The target is a DUF5615 domain-containing protein from the Bacteroidota/Chlorobiota group: MKIVADESVDYEIVTSLRKNDYIVLAIDELMKSADDERVLNFALQENSMLITEDKDFGELVYRLKKAHLGIVLIRLSGLDSKSKSEIVIKSFKENFEIMKNSFSVISPNLTRIKK

The starting binder is a nanobody: QVQLVESGGGPVEAGGSLRLSCAASGRTEAIITYAWFRQAPGKEREFLSVLIVPLGRISIADSVKGRFTMSRDPAKITVYLQMNGLKPEDTAVYYCAASTGAFRSLISKPEGYGDWGQGTQVTVSS

Backbone model:
């Protein structure tokens, strides 16, 4: 399974995931000014989970029960890029299989996963 | 952990055609971008073309547009460079390159690519 990162995701997180052998499709690299619906549909098309730092996008997908292969909401605002990346990598190494088809929230101290 | 092997180079007369192949192996599912570059003796590597795999988008450098085309066979994990109307100034080593990303500012630069083939020589005689 691949990972789609929307434009809200700190690019250091994208590069760190790639260095750790995750396949990341970065919207900032691939699409200019894509709206949320196009990003979500692209993630489905590419058999990918979606990662975002945009709370409103992540929660809207969850509440409206939109089709997805996993949503990861990264809530690490206030941390520097290196710290964010380390936390995200640790969470992905521990939880990647459980995050599939789930709604997950990565916070500084824990990852919460809802099936 | 991607290996790239170019083939199809060789001597050709001016006005002739060649089709270069780049066979990829290893972690090929991680490849986002394939590119062709060439390097003439004493010159820097020159960008020729790029394929962005998830988009199916191909771009060709203006210097060779109309003569060179790029394509991919996903069943064999192979990309091609079709070269028509060859000129002596096309004489170079031709390289296939691959990347796990598609940085827009680096698409046409060697620094954007982490995996390279050994190259195949194309020699165009008058």
């Amino acid at each position: 399974m691949k990972i789609v990162a929307d434009e809200s995701v700190d690019y250091e997180i994208v590069t760190s995931l790639r260095k750790n052998d995750y396949i990341v499709l970065a919207i900032d690299e691939l699409m200019k000014s894509a709206d949320d619906e196009r990003v979500l549909n692209f993630a489905l098309q590419e058999n990918s989970m979606l990662i975002t730092e945009d709370k409103d996008f992540g929660e809207l997908v969850y509440r409206l029960k939109k089709a997805h292969l996993g949503i990861v909401l990264i809530r690490l605002s206030g941390l520097d890029s290196k710290s964010k990346s380390e936390i995200v990598i640790k969470s992905f190494k521990e939880n990647f299989e459980i995050m599939k088809n789930s709604f997950s929230v990565i916070s500084p101290n824990l990852t919460r996963i809802k099936k | 952990q991607v290996q790239l092997v170019e083939s199809g180079g060789g001597p050709v007369e001016a006005g002739g055609s060649l089709r270069l192949s780049c066979a990829a192996s290893g972690r090929t599912e991680a490849i986002i971008t394939y590119a062709w570059f060439r390097q003439a003796p004493g010159k820097e590597r020159e960008f020729l073309s790029v394929l962005i795999v998830p988009l199916g988008r191909i771009s060709i450098a203006d210097s060779v547009k109309g003569r060179f085309t790029m394509s991919r066979d996903p069943a064999k994990i192979t990309v091609y460079l079709q070269m028509n109307g060859l000129k002596p100034e096309d004489t170079a080593v031709y390289y296939c390159a691959a990347s796990t990303g598609a940085f827009r500012s680096l698409i046409s630069k060697p620094e954007g690519y982490g995996d390279w083939g050994q190259g195949t020589q194309v020699t165009v005689s008058s």

The site on the target centres on a hydrophobic strand, Ile23 to Leu25, and the helix after it, which carries Asp28, Glu29 and Leu30. Tyr11, Arg18, Asp21, Lys32 and Phe42 lie nearby. Residues are numbered sequentially along each chain, not by an antibody scheme.

All three of the nanobody's binding loops take part. In CDR1, Arg27 hydrogen-bonds to the backbone of target Asp21, Glu29 and Ala30 rest against target Ile23, and Ile32 meets target Leu25. In CDR2, Leu55 sits on target Leu30. In CDR3, the backbone of Ala102 hydrogen-bonds to target Glu29, Phe103 leans on target Tyr11, and Arg104 bonds to the backbone of target Asp28.

Each round mutates the best binder so far, called the parent. All structures and binding effects here are computed, and would need experiments to confirm them.

## Round 1: Ala30

Mutating alanine 30 to isoleucine decreases predicted affinity. The alanine's methyl group lies against target Ile23, and the variant can no longer be placed reliably on the target. A hydrophobic neighbour might seem to invite a larger hydrophobic side chain, but there may be no room for one.

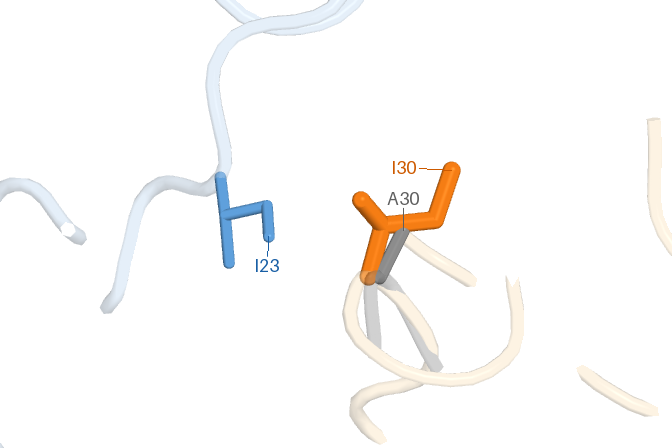
Alanine 30 to isoleucine beside target Ile23, overlaid on the parent's pose, with the old side chain gray, the new one orange and the target blue. Each close-up shows one of several predicted models, with close polar atoms joined by dashes; only those that persist from model to model count as bonds in the text.

## Round 2: Glu29, Ala30 and Ala102

With glutamate 29 to glutamine, alanine 30 to serine and alanine 102 to proline, the nanobody is predicted to bind worse. Its position becomes uncertain. The first two mutations alter residues that touch target Ile23, while proline removes the backbone NH that probably bonds to target Glu29. Any of the three could be responsible.

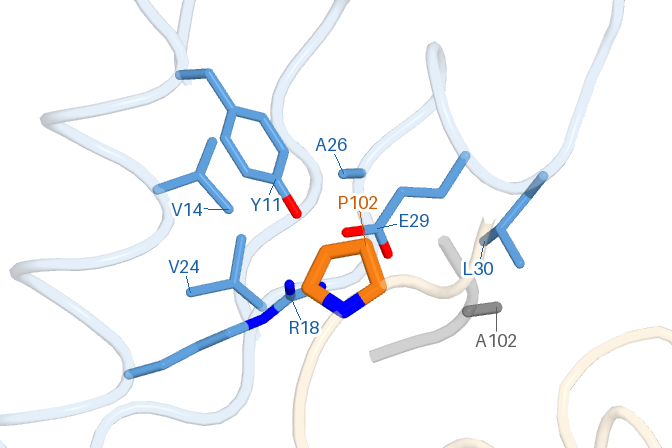
Alanine 102 to proline, overlaid on the parent's pose, near target Tyr11, Arg18, Glu29 and Leu30.

## Round 3: Ala30

Alanine 30 to valine lowers predicted affinity. As with isoleucine, a defined contact with target Ile23 gives way to an unresolved complex. Both side chains branch close to the backbone, which suggests that this spot is too tight for such bulk. The starting design remains the parent.

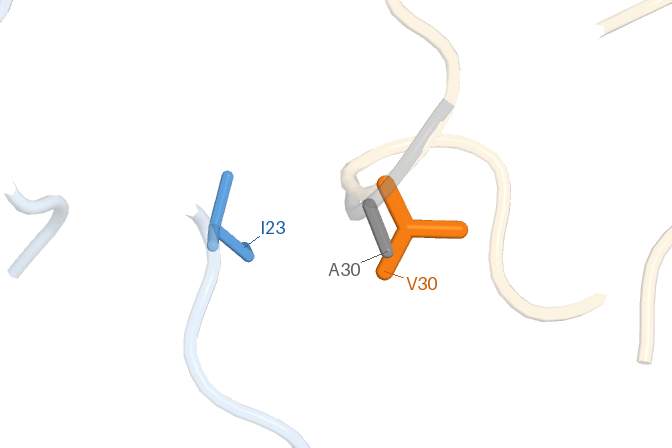
Alanine 30 to valine beside target Ile23.

## Round 4: Thr100 and Gly101

Changing threonine 100 to arginine and glycine 101 to serine increases predicted affinity, and this design becomes the parent. Thr100 only grazes target Arg18 and Val24. Arg100 makes two hydrogen bonds with target Arg18, one using its own backbone and one the target's, and its positive tip forms a salt bridge with target Asp21.

Ser101, like the glycine before it, just brushes target Arg18 and Glu29, and binder Arg104 loses its bond to target Asp28. The new contacts belong to the arginine, but the gain could come from either mutation.

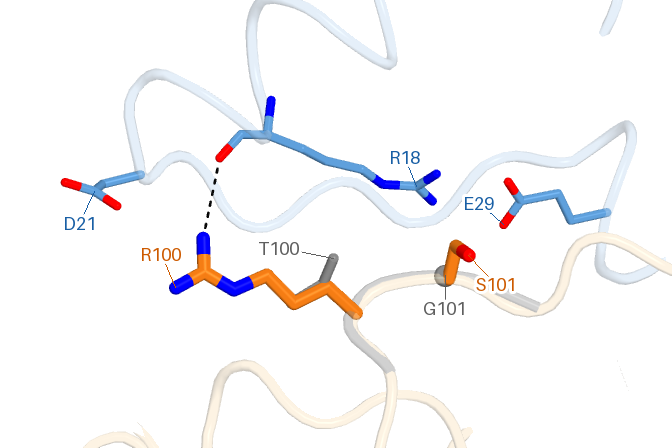
Threonine 100 to arginine and glycine 101 to serine, with target Arg18, Asp21 and Glu29.

## Round 5: Ala102

Alanine 102 to glycine is predicted to bind worse. The backbone hydrogen bond to target Glu29 survives, and binder Phe103 now rests on that glutamate too, while binder Arg100 loses its salt bridge to target Asp21. These shifts on either side suggest that glycine loosens the loop, though they do not pin the cost on any one contact.

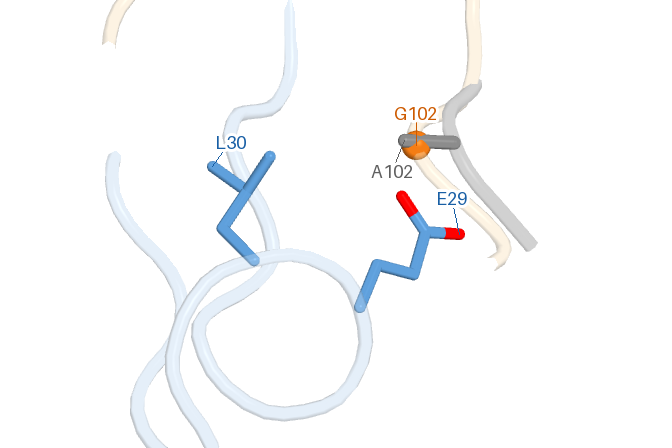
Alanine 102 to glycine, with target Glu29 and Leu30.

## Round 6: Gly56 and Arg100

Glycine 56 to asparagine with arginine 100 to lysine leaves predicted affinity about the same, so the parent stays. Binder position 56 has no lasting contact in either form. Lys100 keeps the hydrogen bond from its backbone to target Arg18, but gives up the second bond and the salt bridge to target Asp21. Those two may be worth less than they look.

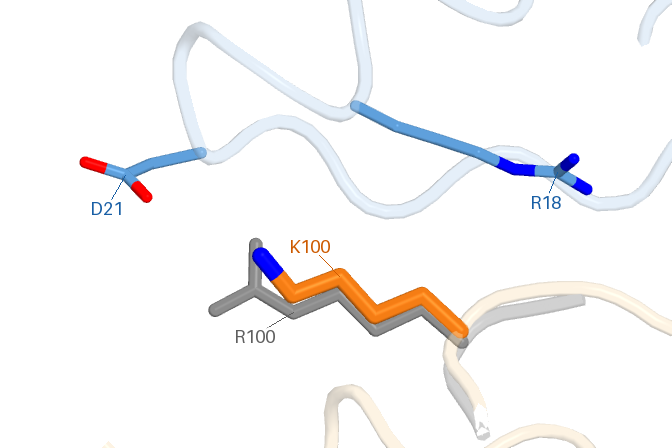
Arginine 100 to lysine, with target Arg18 and Asp21.

## Round 7: Ala30 and Ser101

Mutating alanine 30 to glycine and serine 101 to glycine sharply decreases predicted affinity. No dependable binding arrangement emerges. One mutation removes the methyl group against target Ile23, and the other removes a side chain in light contact with target Arg18 and Glu29. Lost packing and extra flexibility in two loops are both plausible causes.

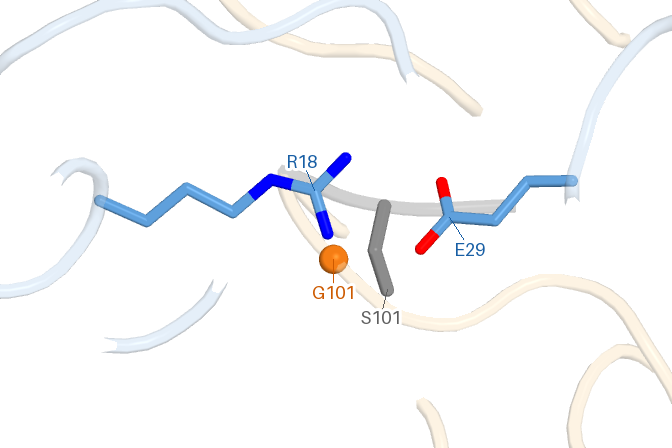
Serine 101 to glycine, overlaid on the parent's pose, with target Arg18 and Glu29.

## Round 8: Leu55 and Arg100

Leucine 55 to isoleucine plus arginine 100 to lysine is predicted to bind about as well as the parent, and neither is kept. Ile55 holds the hydrophobic contact with target Leu30 and adds target Phe42. Lys100 again retains only its backbone bond to target Arg18. Both swaps preserve the side chain's character, which may be why the pair is tolerated.

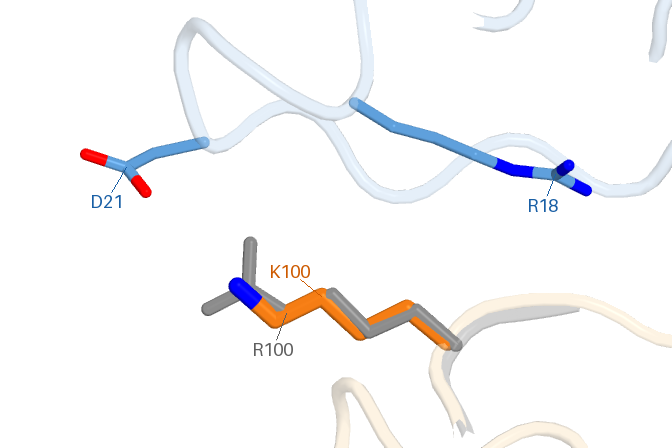
Arginine 100 to lysine beside target Arg18 and Asp21.

## Round 9: Leu55

Changing leucine 55 to phenylalanine decreases predicted affinity. Leucine touches target Leu30, whereas the ring also reaches target Met31 and Phe42. The added contacts do not explain the loss. Perhaps a rigid aromatic ring fits this surface less comfortably than a branched aliphatic chain.

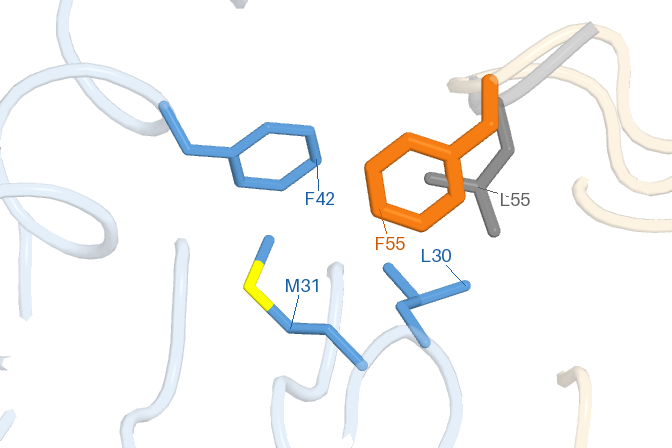
Leucine 55 to phenylalanine, with target Leu30, Met31 and Phe42.

## Round 10: Arg27, Ser101 and Ala102

Arginine 27 to asparagine, serine 101 to aspartate and alanine 102 to arginine together give worse predicted binding. The nanobody also docks differently. Asn27 loses the arginine's hold on target Asp21 and finds no steady replacement.

Position 102 leaves target Glu29, and its new arginine forms salt bridges with target Asp36 and Asp54, plus a backbone hydrogen bond with the former. Binder Asp101, however, ends up beside target Asp35, Asp36 and Glu37, where repulsion is likely. New salt bridges alone do not guarantee a better design.

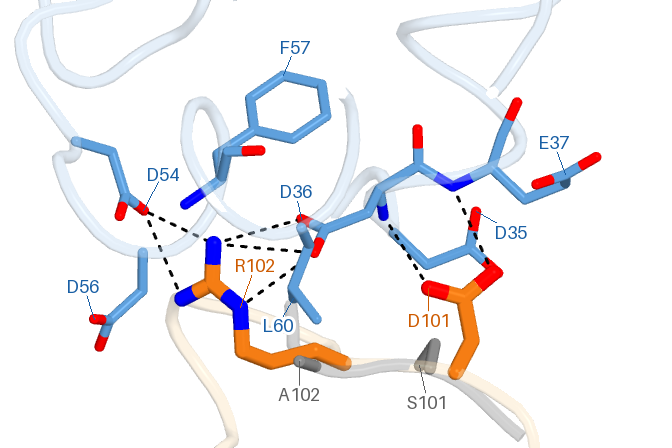
Alanine 102 to arginine and serine 101 to aspartate near target Asp35, Asp36, Glu37 and Asp54, with the parent overlaid on the new pose.

## Round 11: Arg27 and Leu55

With arginine 27 to asparagine and leucine 55 to tryptophan, predicted affinity falls steeply. The variant has no trustworthy placement. Asparagine may be too short to reach the backbone of target Asp21, and tryptophan too bulky beside target Leu30, in keeping with the phenylalanine result. Their separate effects are unknown.

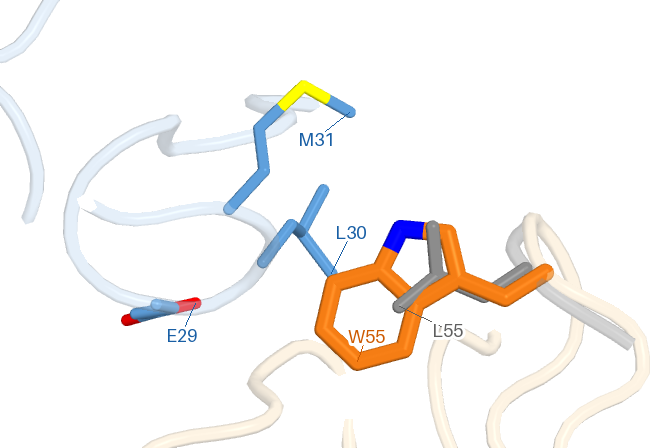
Leucine 55 to tryptophan, overlaid on the parent's pose, with target Glu29, Leu30 and Met31.

## Round 12: Arg100, Ala102 and Arg104

A variant combining arginine 100 to glycine, alanine 102 to proline and arginine 104 to isoleucine is predicted to bind far worse. Where it sits is unclear. CDR3 loses the side chain that reaches target Asp21, the backbone NH facing target Glu29, and an arginine skimming target Glu29 and Lys32. Glycine and proline could also reshape the loop, so no single cause stands out.

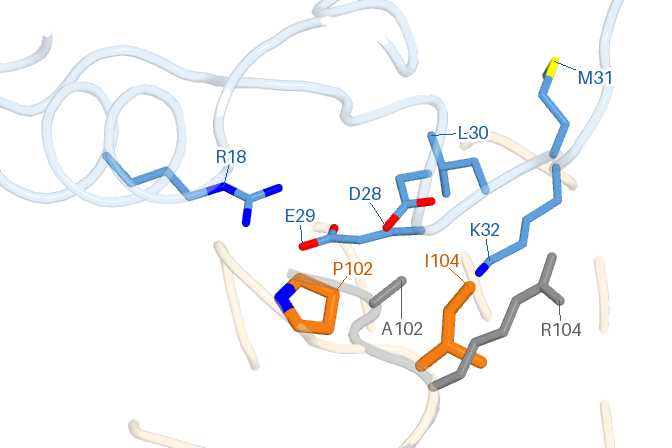
Arginine 104 to isoleucine and alanine 102 to proline, overlaid on the parent's pose, with target Arg18 and Asp28 through Lys32.

## Round 13: Arg100

Arginine 100 to glutamate leaves predicted affinity essentially unchanged, and the parent keeps its arginine. Glu100 simply lies against target Arg18, without the hydrogen bonds or the salt bridge to target Asp21. Since even a charge reversal is tolerated, those bonds appear dispensable. The gain in round 4 may owe something to Ser101, or to having a longer side chain at 100.

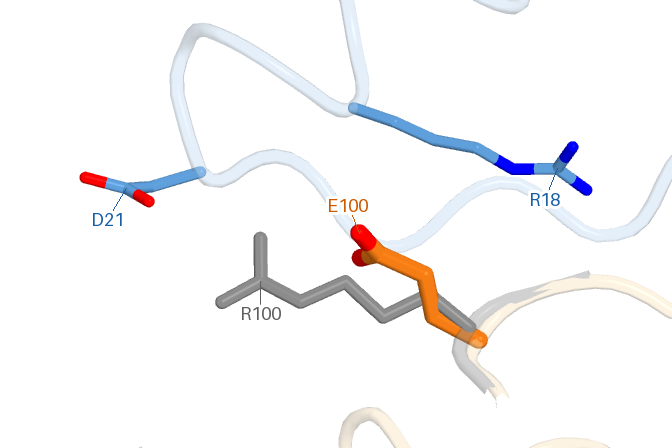
Arginine 100 to glutamate, with target Arg18 and Asp21.

## Round 14: Ser105

Mutating serine 105 to aspartate increases predicted affinity, and the mutation joins the parent. Neither residue makes a persistent contact with the target, so the contacts offer no explanation. An indirect effect on the shape or charge of CDR3 is possible.

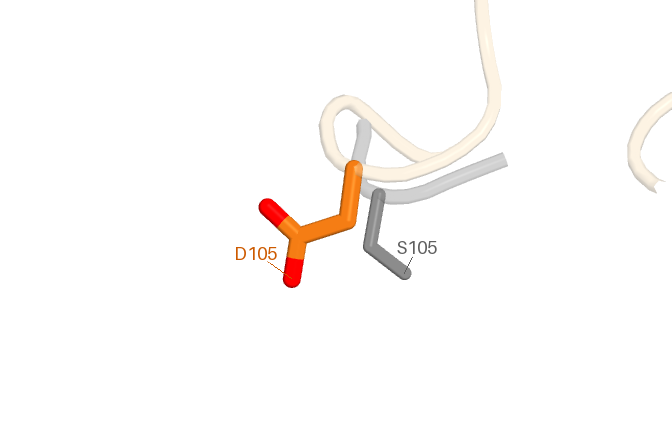
Serine 105 to aspartate, with no target residue close enough to draw.

## Round 15: Leu55 and Ala102

Leucine 55 to isoleucine with alanine 102 to serine is predicted to bind much worse. The parent touches target Leu30 and Glu29 through these positions, but the variant cannot be positioned with confidence. Ile55 is tolerated in round 8, so suspicion falls on the polar hydroxyl added at 102, although that mutation is not tested alone.

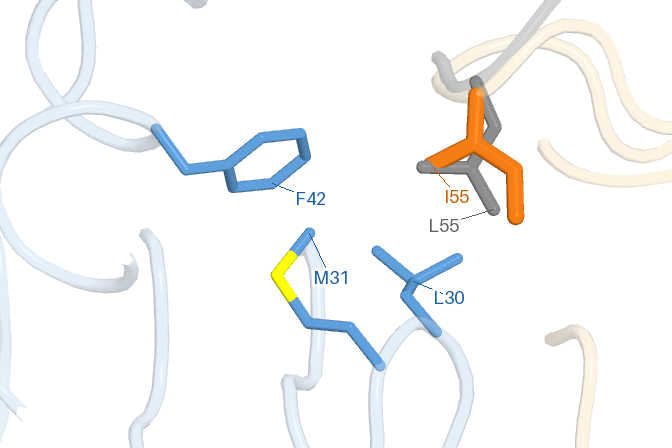
Leucine 55 to isoleucine, with target Leu30, Met31 and Phe42.

## Round 16: Gly56, Phe103 and Ile107

Changing glycine 56 to asparagine, phenylalanine 103 to valine and isoleucine 107 to leucine greatly increases predicted affinity, and all three carry forward. In this parent Phe103 only grazes target Tyr11 and Glu29, and Val103 does the same. Binder positions 56 and 107 have no stable target contact before or after.

The contacts therefore do not account for the gain. Asn56 brings no evident benefit in round 6, which hints that the CDR3 mutations help the loop settle, but none of the three is isolated.

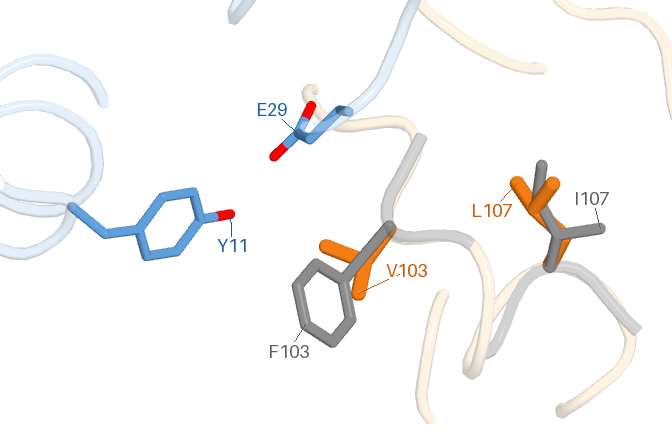
Phenylalanine 103 to valine and isoleucine 107 to leucine, with target Tyr11 and Glu29.

## Round 17: Arg104

Arginine 104 to tryptophan causes a large decrease in predicted affinity, and the parent stands. In this parent, Arg104 once more hydrogen-bonds to the backbone of target Asp28, despite the nearby positive charge of target Lys32. Tryptophan keeps no steady contact at all. Arginine's flexible reach and polar tip probably suit this spot better than a bulky ring.

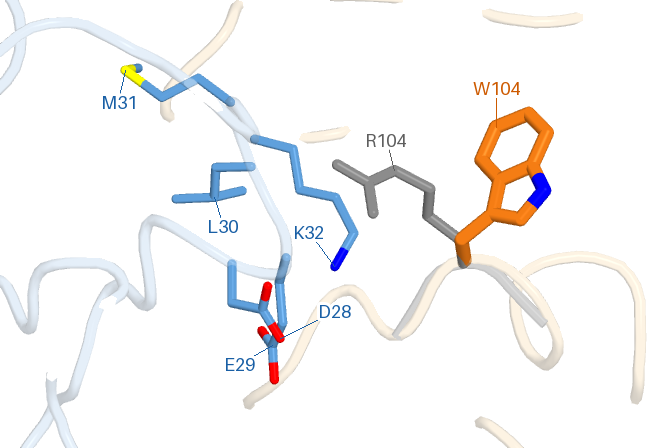
Arginine 104 to tryptophan, with target Asp28 through Lys32.

## The resulting design

The best design comes from round 16: QVQLVESGGGPVEAGGSLRLSCAASGRTEAIITYAWFRQAPGKEREFLSVLIVPLNRISIADSVKGRFTMSRDPAKITVYLQMNGLKPEDTAVYYCAASRSAVRDLLSKPEGYGDWGQGTQVTVSS

It carries glycine 56 to asparagine, threonine 100 to arginine, glycine 101 to serine, phenylalanine 103 to valine, serine 105 to aspartate and isoleucine 107 to leucine. It is predicted to bind far better than the starting nanobody, with a confidently modelled interface.

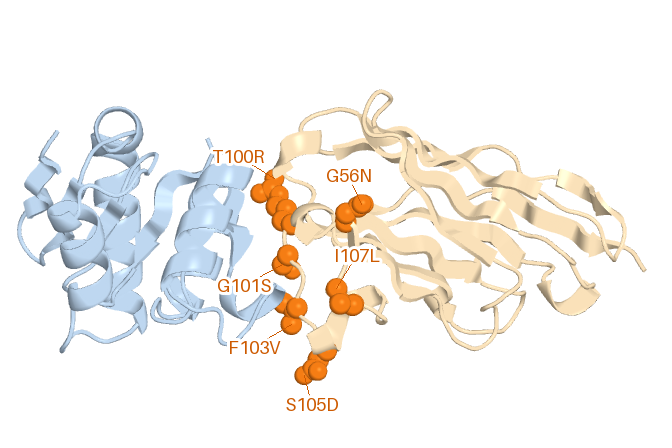
The whole final complex, with the target pale blue, the binder pale orange and the side chains that differ from the start as orange spheres.

## What this target wants

The predictions favor modestly sized nonpolar side chains over the target's hydrophobic patch. Binder Ala30 sits on target Ile23, Ile32 on target Leu25, Pro54 on target Leu30 and Phe42, and Leu55 on target Leu30. They argue against branched residues at 30 and aromatic rings at 55.

Around that patch, they favor alanine at binder position 102, with its backbone bonded to target Glu29, and arginine at 104, reaching the backbone of target Asp28. Every variant that replaces either is predicted to bind worse. The same holds for binder Arg27, bonded to target Asp21, although it is only changed alongside other residues. Position 100 is more forgiving, accepting long side chains of either charge.

Finally, the predictions favor Ser101, Val103, Asp105 and Leu107 in CDR3, though only Asp105 is shown to help on its own. These residues touch the target lightly or have no steady contact, which suggests preserving the close-fitting anchors and looking for improvements in the loop around them.